Binding the DUF1573 domain-containing protein of Alistipes with an antibody Fv

A surface that mixes exposed hydrophobic side chains with acids and bases asks a binder to cover the former without stranding or repelling the latter. The strands and adjoining loops of the DUF1573 domain-containing protein from Alistipes pose this problem. Every structure and binding effect described here is predicted by computation rather than measured.

Target sequence: MHGSTDTLRFGRLGSGEIAVLRFQLENTSAKPLVILSTQRSCGCISLDHDAQPLAPGQARTLEMTFDSRGEYGWQLKRMDLILSGARKPLRIFVEADIE

Starting Fv: VH: EVQLVQSGAEVKKPGASVKVSCKASGYTFTSYSIHWVRQAPGQGLEWIGGIYLRPGRPIYRRKFQGRVTMTADTSTSTVYMELSSLRSEDTAVYYCARDDYDGLDYWGQGTLVTVSS VL: DVQVTQSPSSLSASVGDRVTITCRSSQSLDDSNIISEFSWYLHKPGKAPQLLIYEISKRASGVPDRFSGSGSGTDFTLTISSLQPEDFATYYCMQEYLNSYTFGQGTKVEIK

Here is the predicted structure of the unmutated complex.
């Protein structure tokens, strides 16, 4: 259910900049996948999602938003996706360098 | 089968540096972070920092910022912690521990670092 | 940085006693949208620490059911319902917040 996209690197941002990165969520399981909820290490990141099931073998593009207001220097944030049928959340790291 | 095997005890003089290794086995090395925790004589556990292997980036406790460097070699499944400008209060047993975000579930055997003149 | 205050610093107990250890954090864990973690560890001299409880109340693999964790907000409790001879050790709580880990000062549980 994850791979090289488990870390989203926003690169260098100006303070106050709001940036978006897109990534793929792929259902590699044999059952429909639903994002039940999200949890984050900071209100500065957000991820919109819907409750539509993702069929086995299908992928969906998601958008991670980083709001750099009040952040400075190198930042590592974390977004946990709570997934149907999974024991552990899918953890996505979010990385940026705020100037 | 999960194992974290640390390098042996070290004796150092004040002002020197020490580098402790932690070799992991029995699991997918890059799926977990590795954290360093120490215990000085008569003291409790103190977190030093951790390295997140997928981003390949460490996070350090503020107290140690500027004196500690954590690195990893994925080809040998080994994490290193280097502590510089050693003082007598750095005398401690240093542990590495694995975290999959459900607590520090497996620990190395510990490495005694003694700083004395 | 998060501050975690653990009490008591030590206690004496007999086999069969119910033991309660508390931790108070300067950072509340009540926000369901924020990642946080609260865990408990057992540490005996000459051995590495051992994870007992994670996610506030979940027992780690192989941990007996006499160990239970509870809490919310800033206040967290480890309970040993009936102390056994192997339970005499030092116990630590730990909070993770923003990829930073803070241990309580420890509670030494000694034979009375």
């Amino acid at each position: 259910m994850h791979g090289s996209t488990d870390t989203l690197r926003f690169g260098r941002l100006g303070s106050g900049e709001i940036a978006v990165l897109r990534f793929q969520l792929e259902n590699t399981s044999a059952k429909p996948l639903v994002i039940l909820s999200t949890q984050r290490s900071c209100g500065c990141i957000s991820l919109d999602h819907d409750a539509q099931p993702l069929a086995p073998g299908q992928a969906r593009t998601l958008e991670m938003t980083f709001d750099s207001r009040g952040e400075y220097g190198w930042q590592l944030k974390r977004m946990d996706l709570i997934l149907s049928g999974a024991r552990k959340p899918l953890r996505i790291f979010v990385e940026a360098d705020i100037e | 089968e999960v194992q974290l095997v640390q390098s042996g005890a070290e004796v150092k003089k004040p002002g020197a540096s020490v580098k402790v290794s932690c070799k992991a086995s029995g699991y997918t090395f890059t799926s977990y972070s590795i954290h360093w925790v120490r215990q000085a004589p008569g003291q409790g556990l103190e977190w030093i920092g951790g390295i997140y292997l997928r981003p390949g980036r460490p996070i350090y406790r503020r107290k140690f910022q500027g004196r500690v460097t954590m690195t990893a070699d994925t080809s040998t499944s080994t994490v290193y912690m280097e502590l510089s400008s050693l003082r007598s209060e750095d005398t401690a047993v240093y542990y590495c521990a694995r975290d999959d975000y459900d607590g520090l579930d497996y620990w190395g055997q510990g490495t005694l670092v003694t700083v004395s003149s | 940085d998060v501050q975690v205050t653990q009490s008591p610093s030590s206690l004496s107990a007999s086999v069969g006693d119910r033991v309660t250890i508390t931790c108070r954090s300067s950072q509340s864990l009540d926000d369901s949208n924020i990642i946080s973690e609260f865990s408990w560890y057992l540490h005996k001299p000459g051995k590495a620490p051992q994870l007992l409880i994670y996610e506030i109340s979940k027992r780690a693999s192989g941990v007996p059911d006499r160990f239970s964790g509870s809490g919310s907000g800033t206040d967290f409790t480890l309970t040993i319902s009936s102390l056994q001879p192997e339970d005499f050790a030092t116990y630590y709580c730990m909070q993770e917040y923003l990829n930073s880990y803070t241990f309580g000062q420890g509670t030494k549980v000694e034979i009375k």

Numbering is sequential along each chain, and binder residues are marked heavy or light. At the start, heavy CDR-H2 covers target Trp74, Leu76 and Phe93, while CDR-H3 meets target Lys88 and Arg91. Light CDR-L1 pairs with the backbone of target Arg40, and CDR-L3 engages target Ser41 and Arg78.

The first variant has glycine in place of light Leu98, in CDR-L3, and the predicted effect on binding is strongly favorable. Leucine rests against target Ser41, which glycine only grazes, and light Asn99 loses its hydrogen bond to target Arg78. These losses do not explain the gain, though glycine may relieve crowding or loop strain. This variant becomes the current lead.

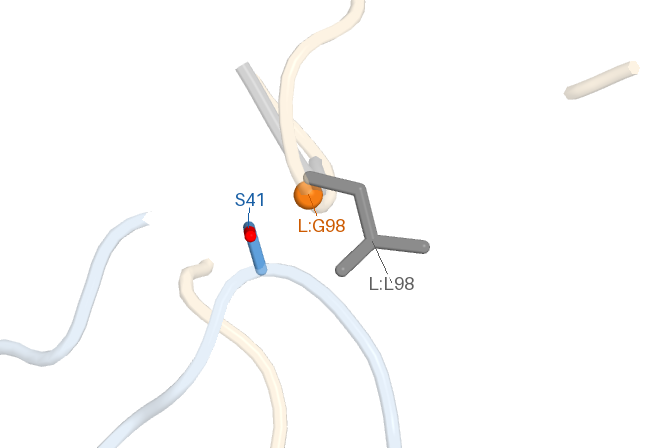
Glycine in place of light Leu98 near target Ser41, with the old binder superposed on the new pose, the old side chain gray, the new orange and target residues blue. These views use one predicted model apiece and draw its polar contacts as dashes; the text counts only contacts that most of the models share.

Threonine in place of heavy Asp102, with aspartate in place of light Ile34, amounts to a large predicted loss. In the current lead, heavy Asp102 forms salt bridges with target Arg87 and Lys88, and light Ile34 lies against target Cys42. The variant cannot be placed reliably; removing the ion pairs, charging a nonpolar contact, or both could be responsible.

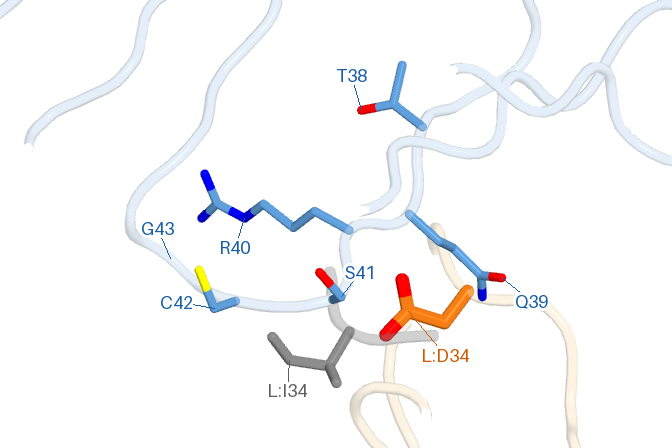
Aspartate in place of light Ile34, superposed on the earlier pose beside target Thr38 through Gly43.

With tryptophan in place of heavy Tyr52, in CDR-H2, binding should persist about unchanged. Both rings contact target Phe93. Tryptophan gives up a hydrogen bond to target Arg78 but reaches target Arg91, while light Asn99 bonds to target Arg78 instead of the target Leu76 backbone. The exchanges appear to balance, and tyrosine stays.

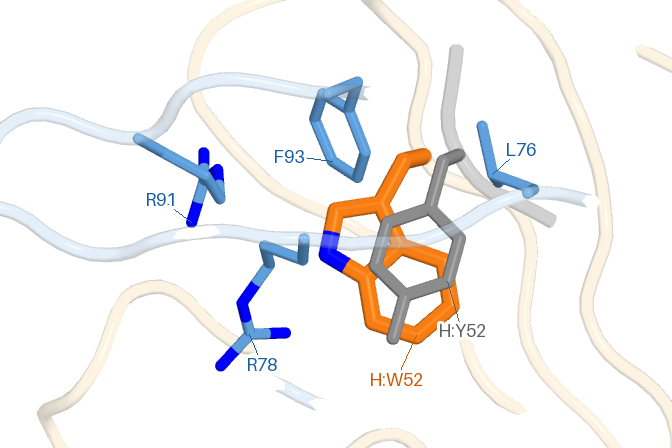
Tryptophan in place of heavy Tyr52, with target Leu76, Arg78, Arg91 and Phe93.

In silico, threonine in place of light Ser32 should not appreciably alter affinity. This CDR-L1 serine only brushes target Thr38 and Gln39, and threonine finds no lasting contact, so its extra methyl group seems to have little to act on. The change is not kept.

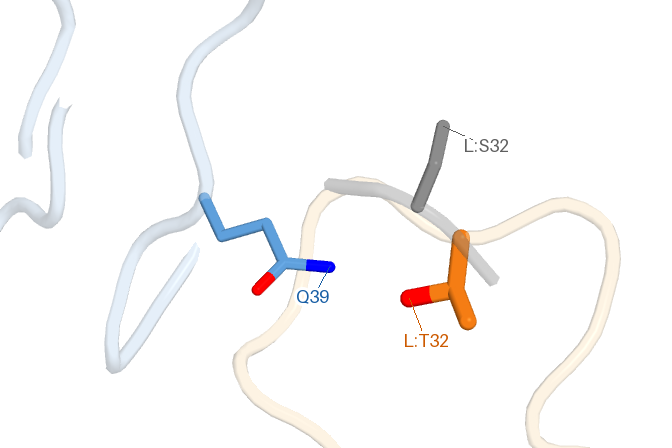
Threonine in place of light Ser32, near target Gln39.

The variant with arginine in place of both heavy Tyr101 and light Ser36 is predicted to bind far worse than the current lead. The tyrosine lies against target Lys88 and Pro89, and the serine skims target Gln39. No dependable pose emerges for the variant. Added positive charge near a basic surface is a plausible cause, but neither change is isolated.

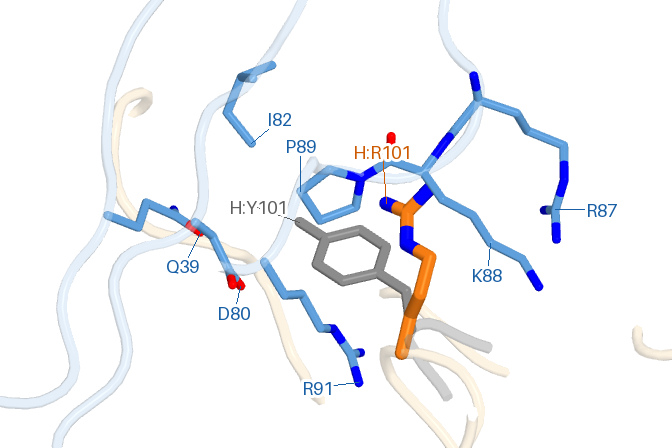
Arginine in place of heavy Tyr101, superposed on the earlier pose near target Arg87, Lys88, Pro89 and Arg91.

The computed effect of serine in place of heavy Arg57, together with glutamate in place of heavy Tyr101, is favorable. Where arginine leans on target Trp74, the smaller serine sits against target Leu76 and hydrogen-bonds to target Glu95. Glutamate trades packing on target Lys88 and Pro89 for a salt bridge with target Arg91. Target Arg78 also gains contacts with heavy Tyr52, light Gly98 and light Asn99. Both changes enter the current lead.

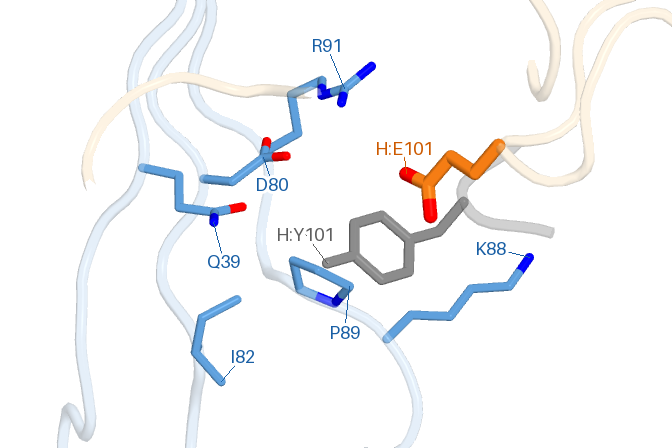
Glutamate in place of heavy Tyr101, with target Lys88, Pro89 and Arg91.

Tyrosine in place of light Glu96, in CDR-L3, is a predicted loss for binding. The salt bridge to target Arg78 gives way to a glancing contact with target Ser41, and heavy Tyr52 also loses its hold on that arginine. New hydrogen bonds elsewhere apparently cannot replace the charge pairing, and glutamate is retained.

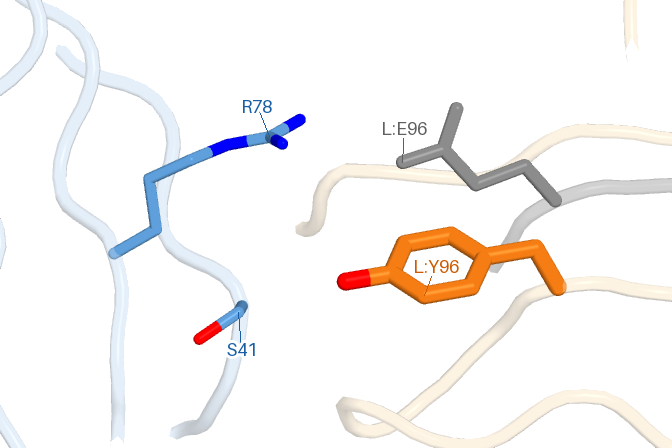
Tyrosine in place of light Glu96, with target Ser41 and Arg78.

When tyrosine returns in place of heavy Glu101, binding should stay about the same. The salt bridge to target Arg91 becomes a hydrogen bond, and the ring lies against target Asp80, Lys88, Pro89 and Arg91. Either chemistry seems to serve, which suggests that heavy Ser57 supplies most of the earlier paired gain. The current lead keeps glutamate.

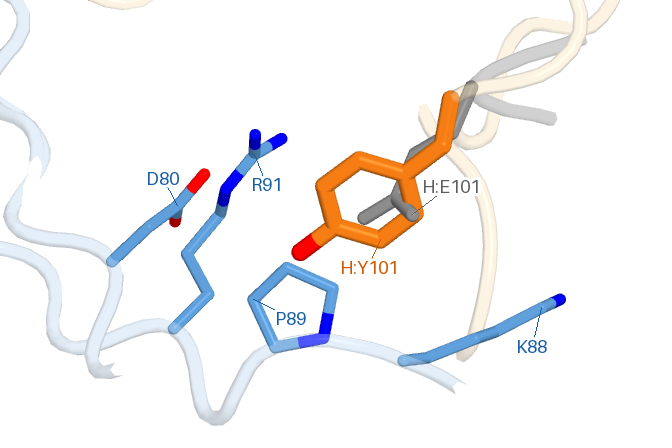
Tyrosine in place of heavy Glu101, with target Asp80, Lys88, Pro89 and Arg91.

Arginine in place of heavy Ser57, combined with valine in place of light Ile34, is computed to lower affinity. Arginine contacts target Trp74 and forms a salt bridge with target Glu95, but lacks serine's contact with target Leu76. The shorter valine leaves target Cys42 and only grazes target Gln39 and Arg40. Either loss of packing could matter, and neither change is kept.

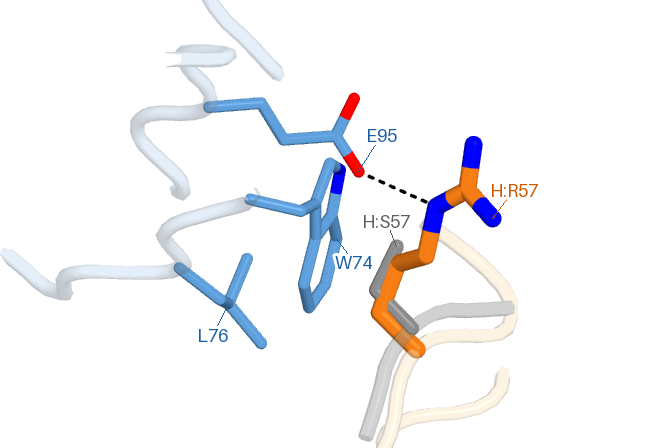
Arginine in place of heavy Ser57, with target Trp74, Leu76 and Glu95.

The variant with tryptophan in place of heavy Pro58 is modelled as a far worse binder than the current lead. Proline scarcely meets target Leu76, whereas tryptophan settles against target Trp74. However, heavy Arg54 leaves target Phe93, and light Asn99 loses its bond to target Arg78. Proline may therefore matter chiefly for shaping CDR-H2, and it stays.

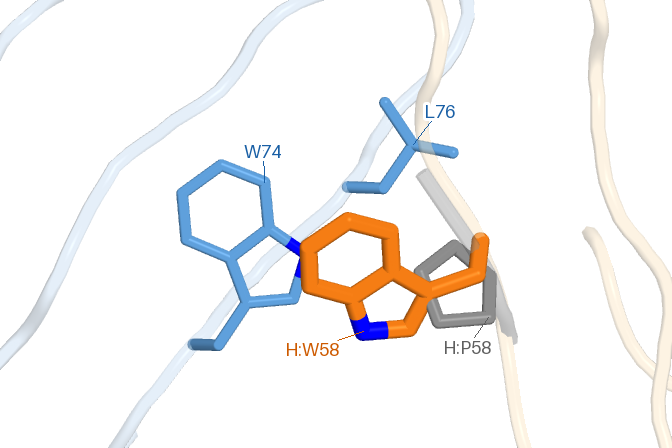
Tryptophan in place of heavy Pro58, with target Trp74 and Leu76.

The predicted effect of threonine in place of light Ile35 is severely detrimental. This CDR-L1 isoleucine fits among target Gln39, Arg40, Ser41, Arg78 and Asp80. Threonine preserves the backbone hydrogen bond to target Arg40 but packs only against target Gln39. Polar residues still offer nonpolar carbon surfaces, which isoleucine probably covers better.

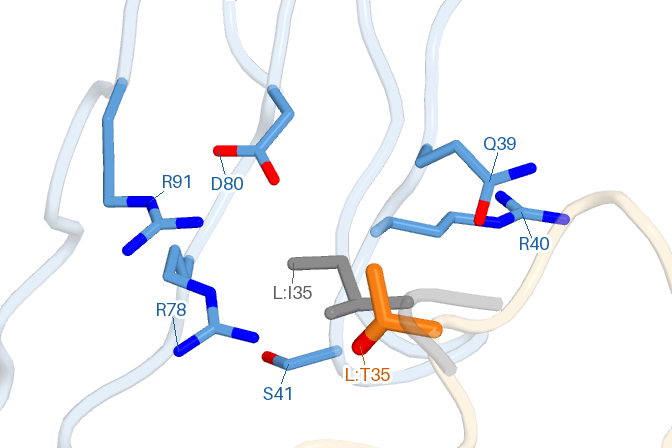
Threonine in place of light Ile35, with target Gln39, Arg40, Ser41, Arg78 and Asp80.

Leucine in place of heavy Arg54 registers as a large computed loss. Arginine lies against target Phe93, which leucine hardly reaches, and heavy Tyr52 and light Ile35 also lose some packing. Length and a flat guanidinium group may suit this aromatic neighbour better than hydrophobicity alone.

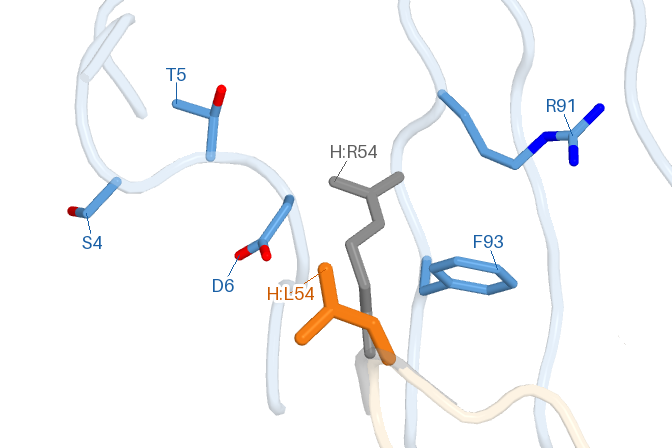
Leucine in place of heavy Arg54, with target Asp6, Arg91 and Phe93.

With aspartate in place of light Glu96, binding is expected to weaken sharply. Glutamate pairs with target Arg78, whereas the variant has no trustworthy pose. Aspartate keeps the charge but is one methylene shorter. Together with the tyrosine result, this suggests that the position needs both charge and reach.

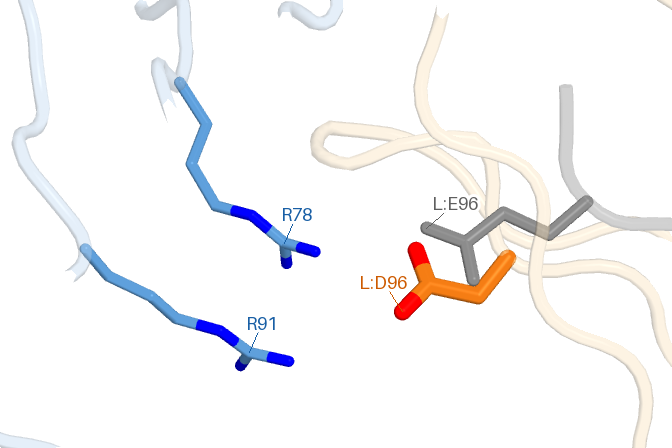
Aspartate in place of light Glu96, with target Arg78 and Arg91.

In silico, glutamate in place of light Ile35 should greatly lower affinity. The backbone bond to target Arg40 survives and salt bridges form with target Arg78 and Arg91, but isoleucine's packing disappears and the carboxylate sits near target Asp80. As with threonine, lost nonpolar contact is a likely cause, here perhaps compounded by repulsion. Isoleucine stays.

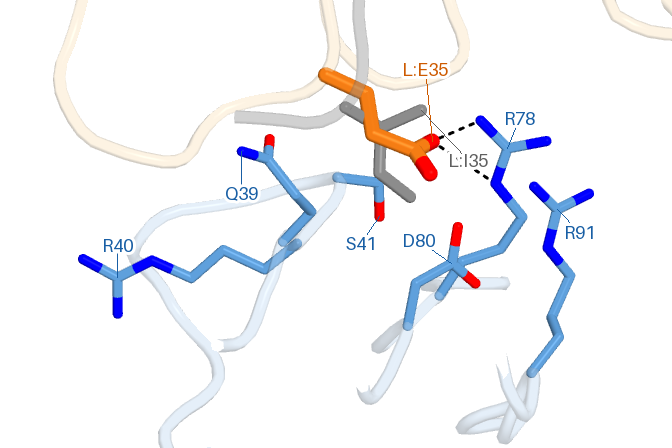
Glutamate in place of light Ile35, with target Arg40, Arg78, Asp80 and Arg91.

The variant with tyrosine in place of light Ile34 is predicted to bind better than the current lead. Isoleucine contacts only target Cys42, while the ring spreads over target Arg40, Cys42 and Gly43. Heavy Pro58 and the framework residue heavy Gln65 also engage target Trp74, although light Gly98 loses its backbone bond to target Arg78. The Trp74 hydrogen bonds appear in poorer variants too, so the ring's broader coverage is the likelier explanation. The change is carried forward.

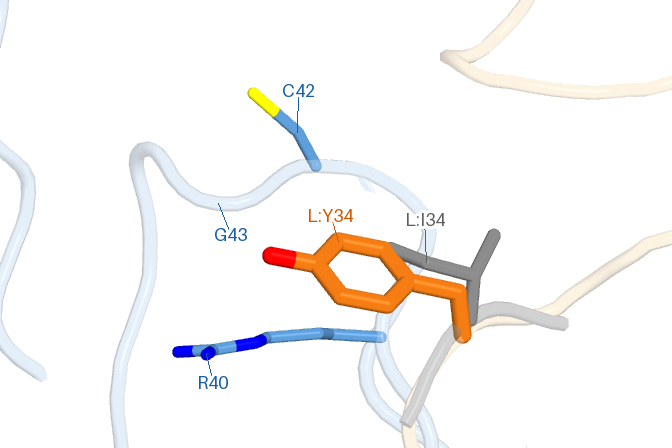
Tyrosine in place of light Ile34, with target Arg40, Cys42 and Gly43.

The modelled effect of glutamine in place of light Ser32 is neutral. Both residues bond to target Gln39 through their own backbone, consistent with the tolerance seen for threonine. Heavy Arg54 loses its salt bridge to target Asp6 without evident net cost. Serine is retained.

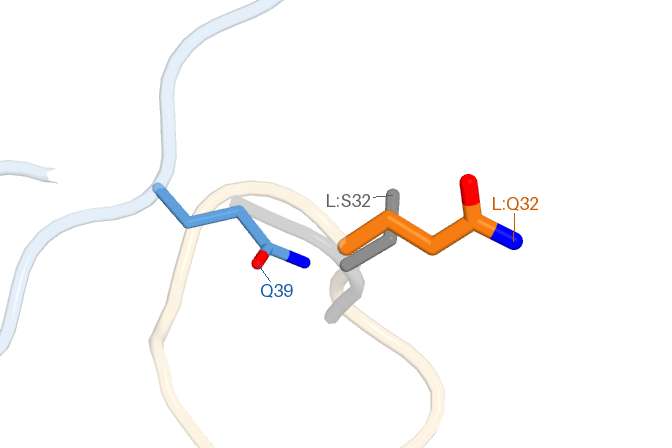
Glutamine in place of light Ser32, beside target Gln39.

Tyrosine in place of light Glu96, with lysine in place of light Asn99, is a major predicted loss. In the current lead both positions engage target Arg78, and the asparagine also bonds to target Ser41 and the target Leu76 backbone. The variant's pose is uncertain. Removing an acid and adding a base beside the arginine probably disfavors binding, though lysine is not tested alone.

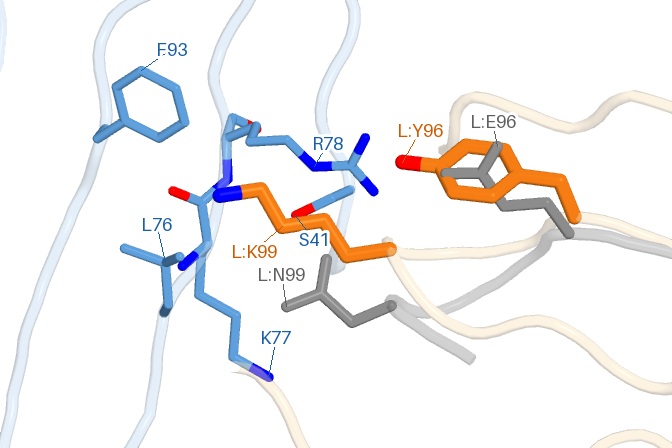
Tyrosine in place of light Glu96 and lysine in place of light Asn99, superposed on the earlier pose near target Ser41, Leu76 and Arg78.

When aspartate is put in place of heavy Ser57, binding is expected to weaken greatly. Serine's hydrogen bond to target Glu95 gives way to neighbouring negative charges, and heavy Pro58 and Gln65 lose their hydrogen bonds to target Trp74. Repulsion plausibly outweighs aspartate's salt bridge to target Arg9 and its packing against target Trp74 and Leu76.

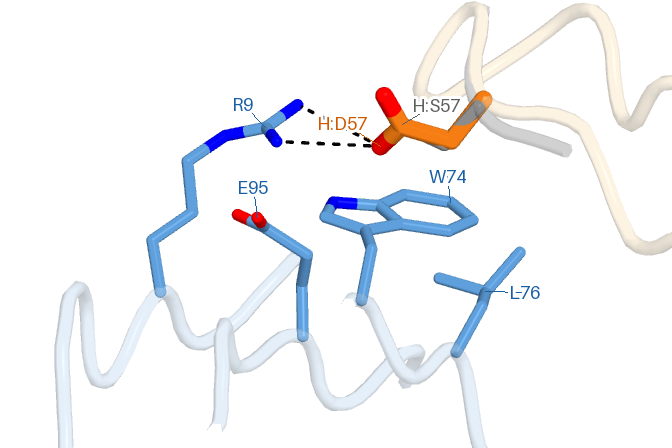
Aspartate in place of heavy Ser57, with target Arg9, Trp74, Leu76 and Glu95.

The best design overall carries heavy Ser57 and Glu101 with light Tyr34 and Gly98. It is predicted to bind far better than the starting Fv, with moderate confidence in the modelled interface.

Final Fv: VH: EVQLVQSGAEVKKPGASVKVSCKASGYTFTSYSIHWVRQAPGQGLEWIGGIYLRPGSPIYRRKFQGRVTMTADTSTSTVYMELSSLRSEDTAVYYCARDDEDGLDYWGQGTLVTVSS VL: DVQVTQSPSSLSASVGDRVTITCRSSQSLDDSNYISEFSWYLHKPGKAPQLLIYEISKRASGVPDRFSGSGSGTDFTLTISSLQPEDFATYYCMQEYGNSYTFGQGTKVEIK

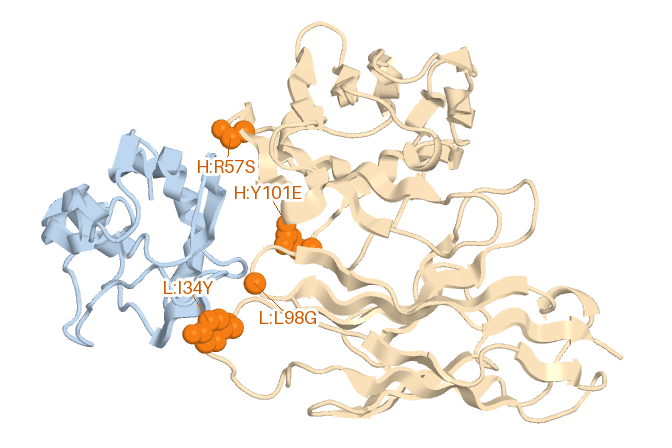
The final complex, with the target pale blue, the binder pale orange and side chains that differ from the start as orange spheres.

On the light chain, the predictions favor backbone pairing with target Arg40, supported by nonpolar Ile35 and a broad aromatic ring at position 34. They favor surrounding target Arg78 with the long acid of light Glu96 and the hydrogen-bonding groups of light Asn99 and heavy Tyr52, with glycine at light position 98. On the heavy chain, which covers target Trp74, Leu76 and Phe93, they favor long Arg54, rigid Pro58 and a small neutral hydroxyl at position 57 facing target Glu95.

There is latitude at light position 32, at heavy position 52 for tyrosine or tryptophan, and at heavy position 101 for glutamate or tyrosine. The predictions argue against shortening or neutralizing light Glu96, making light Ile35 polar, and placing acids beside target Asp80 or Glu95, even where new salt bridges form. Less certainly, they also disfavor adding positive charge near the target's basic residues.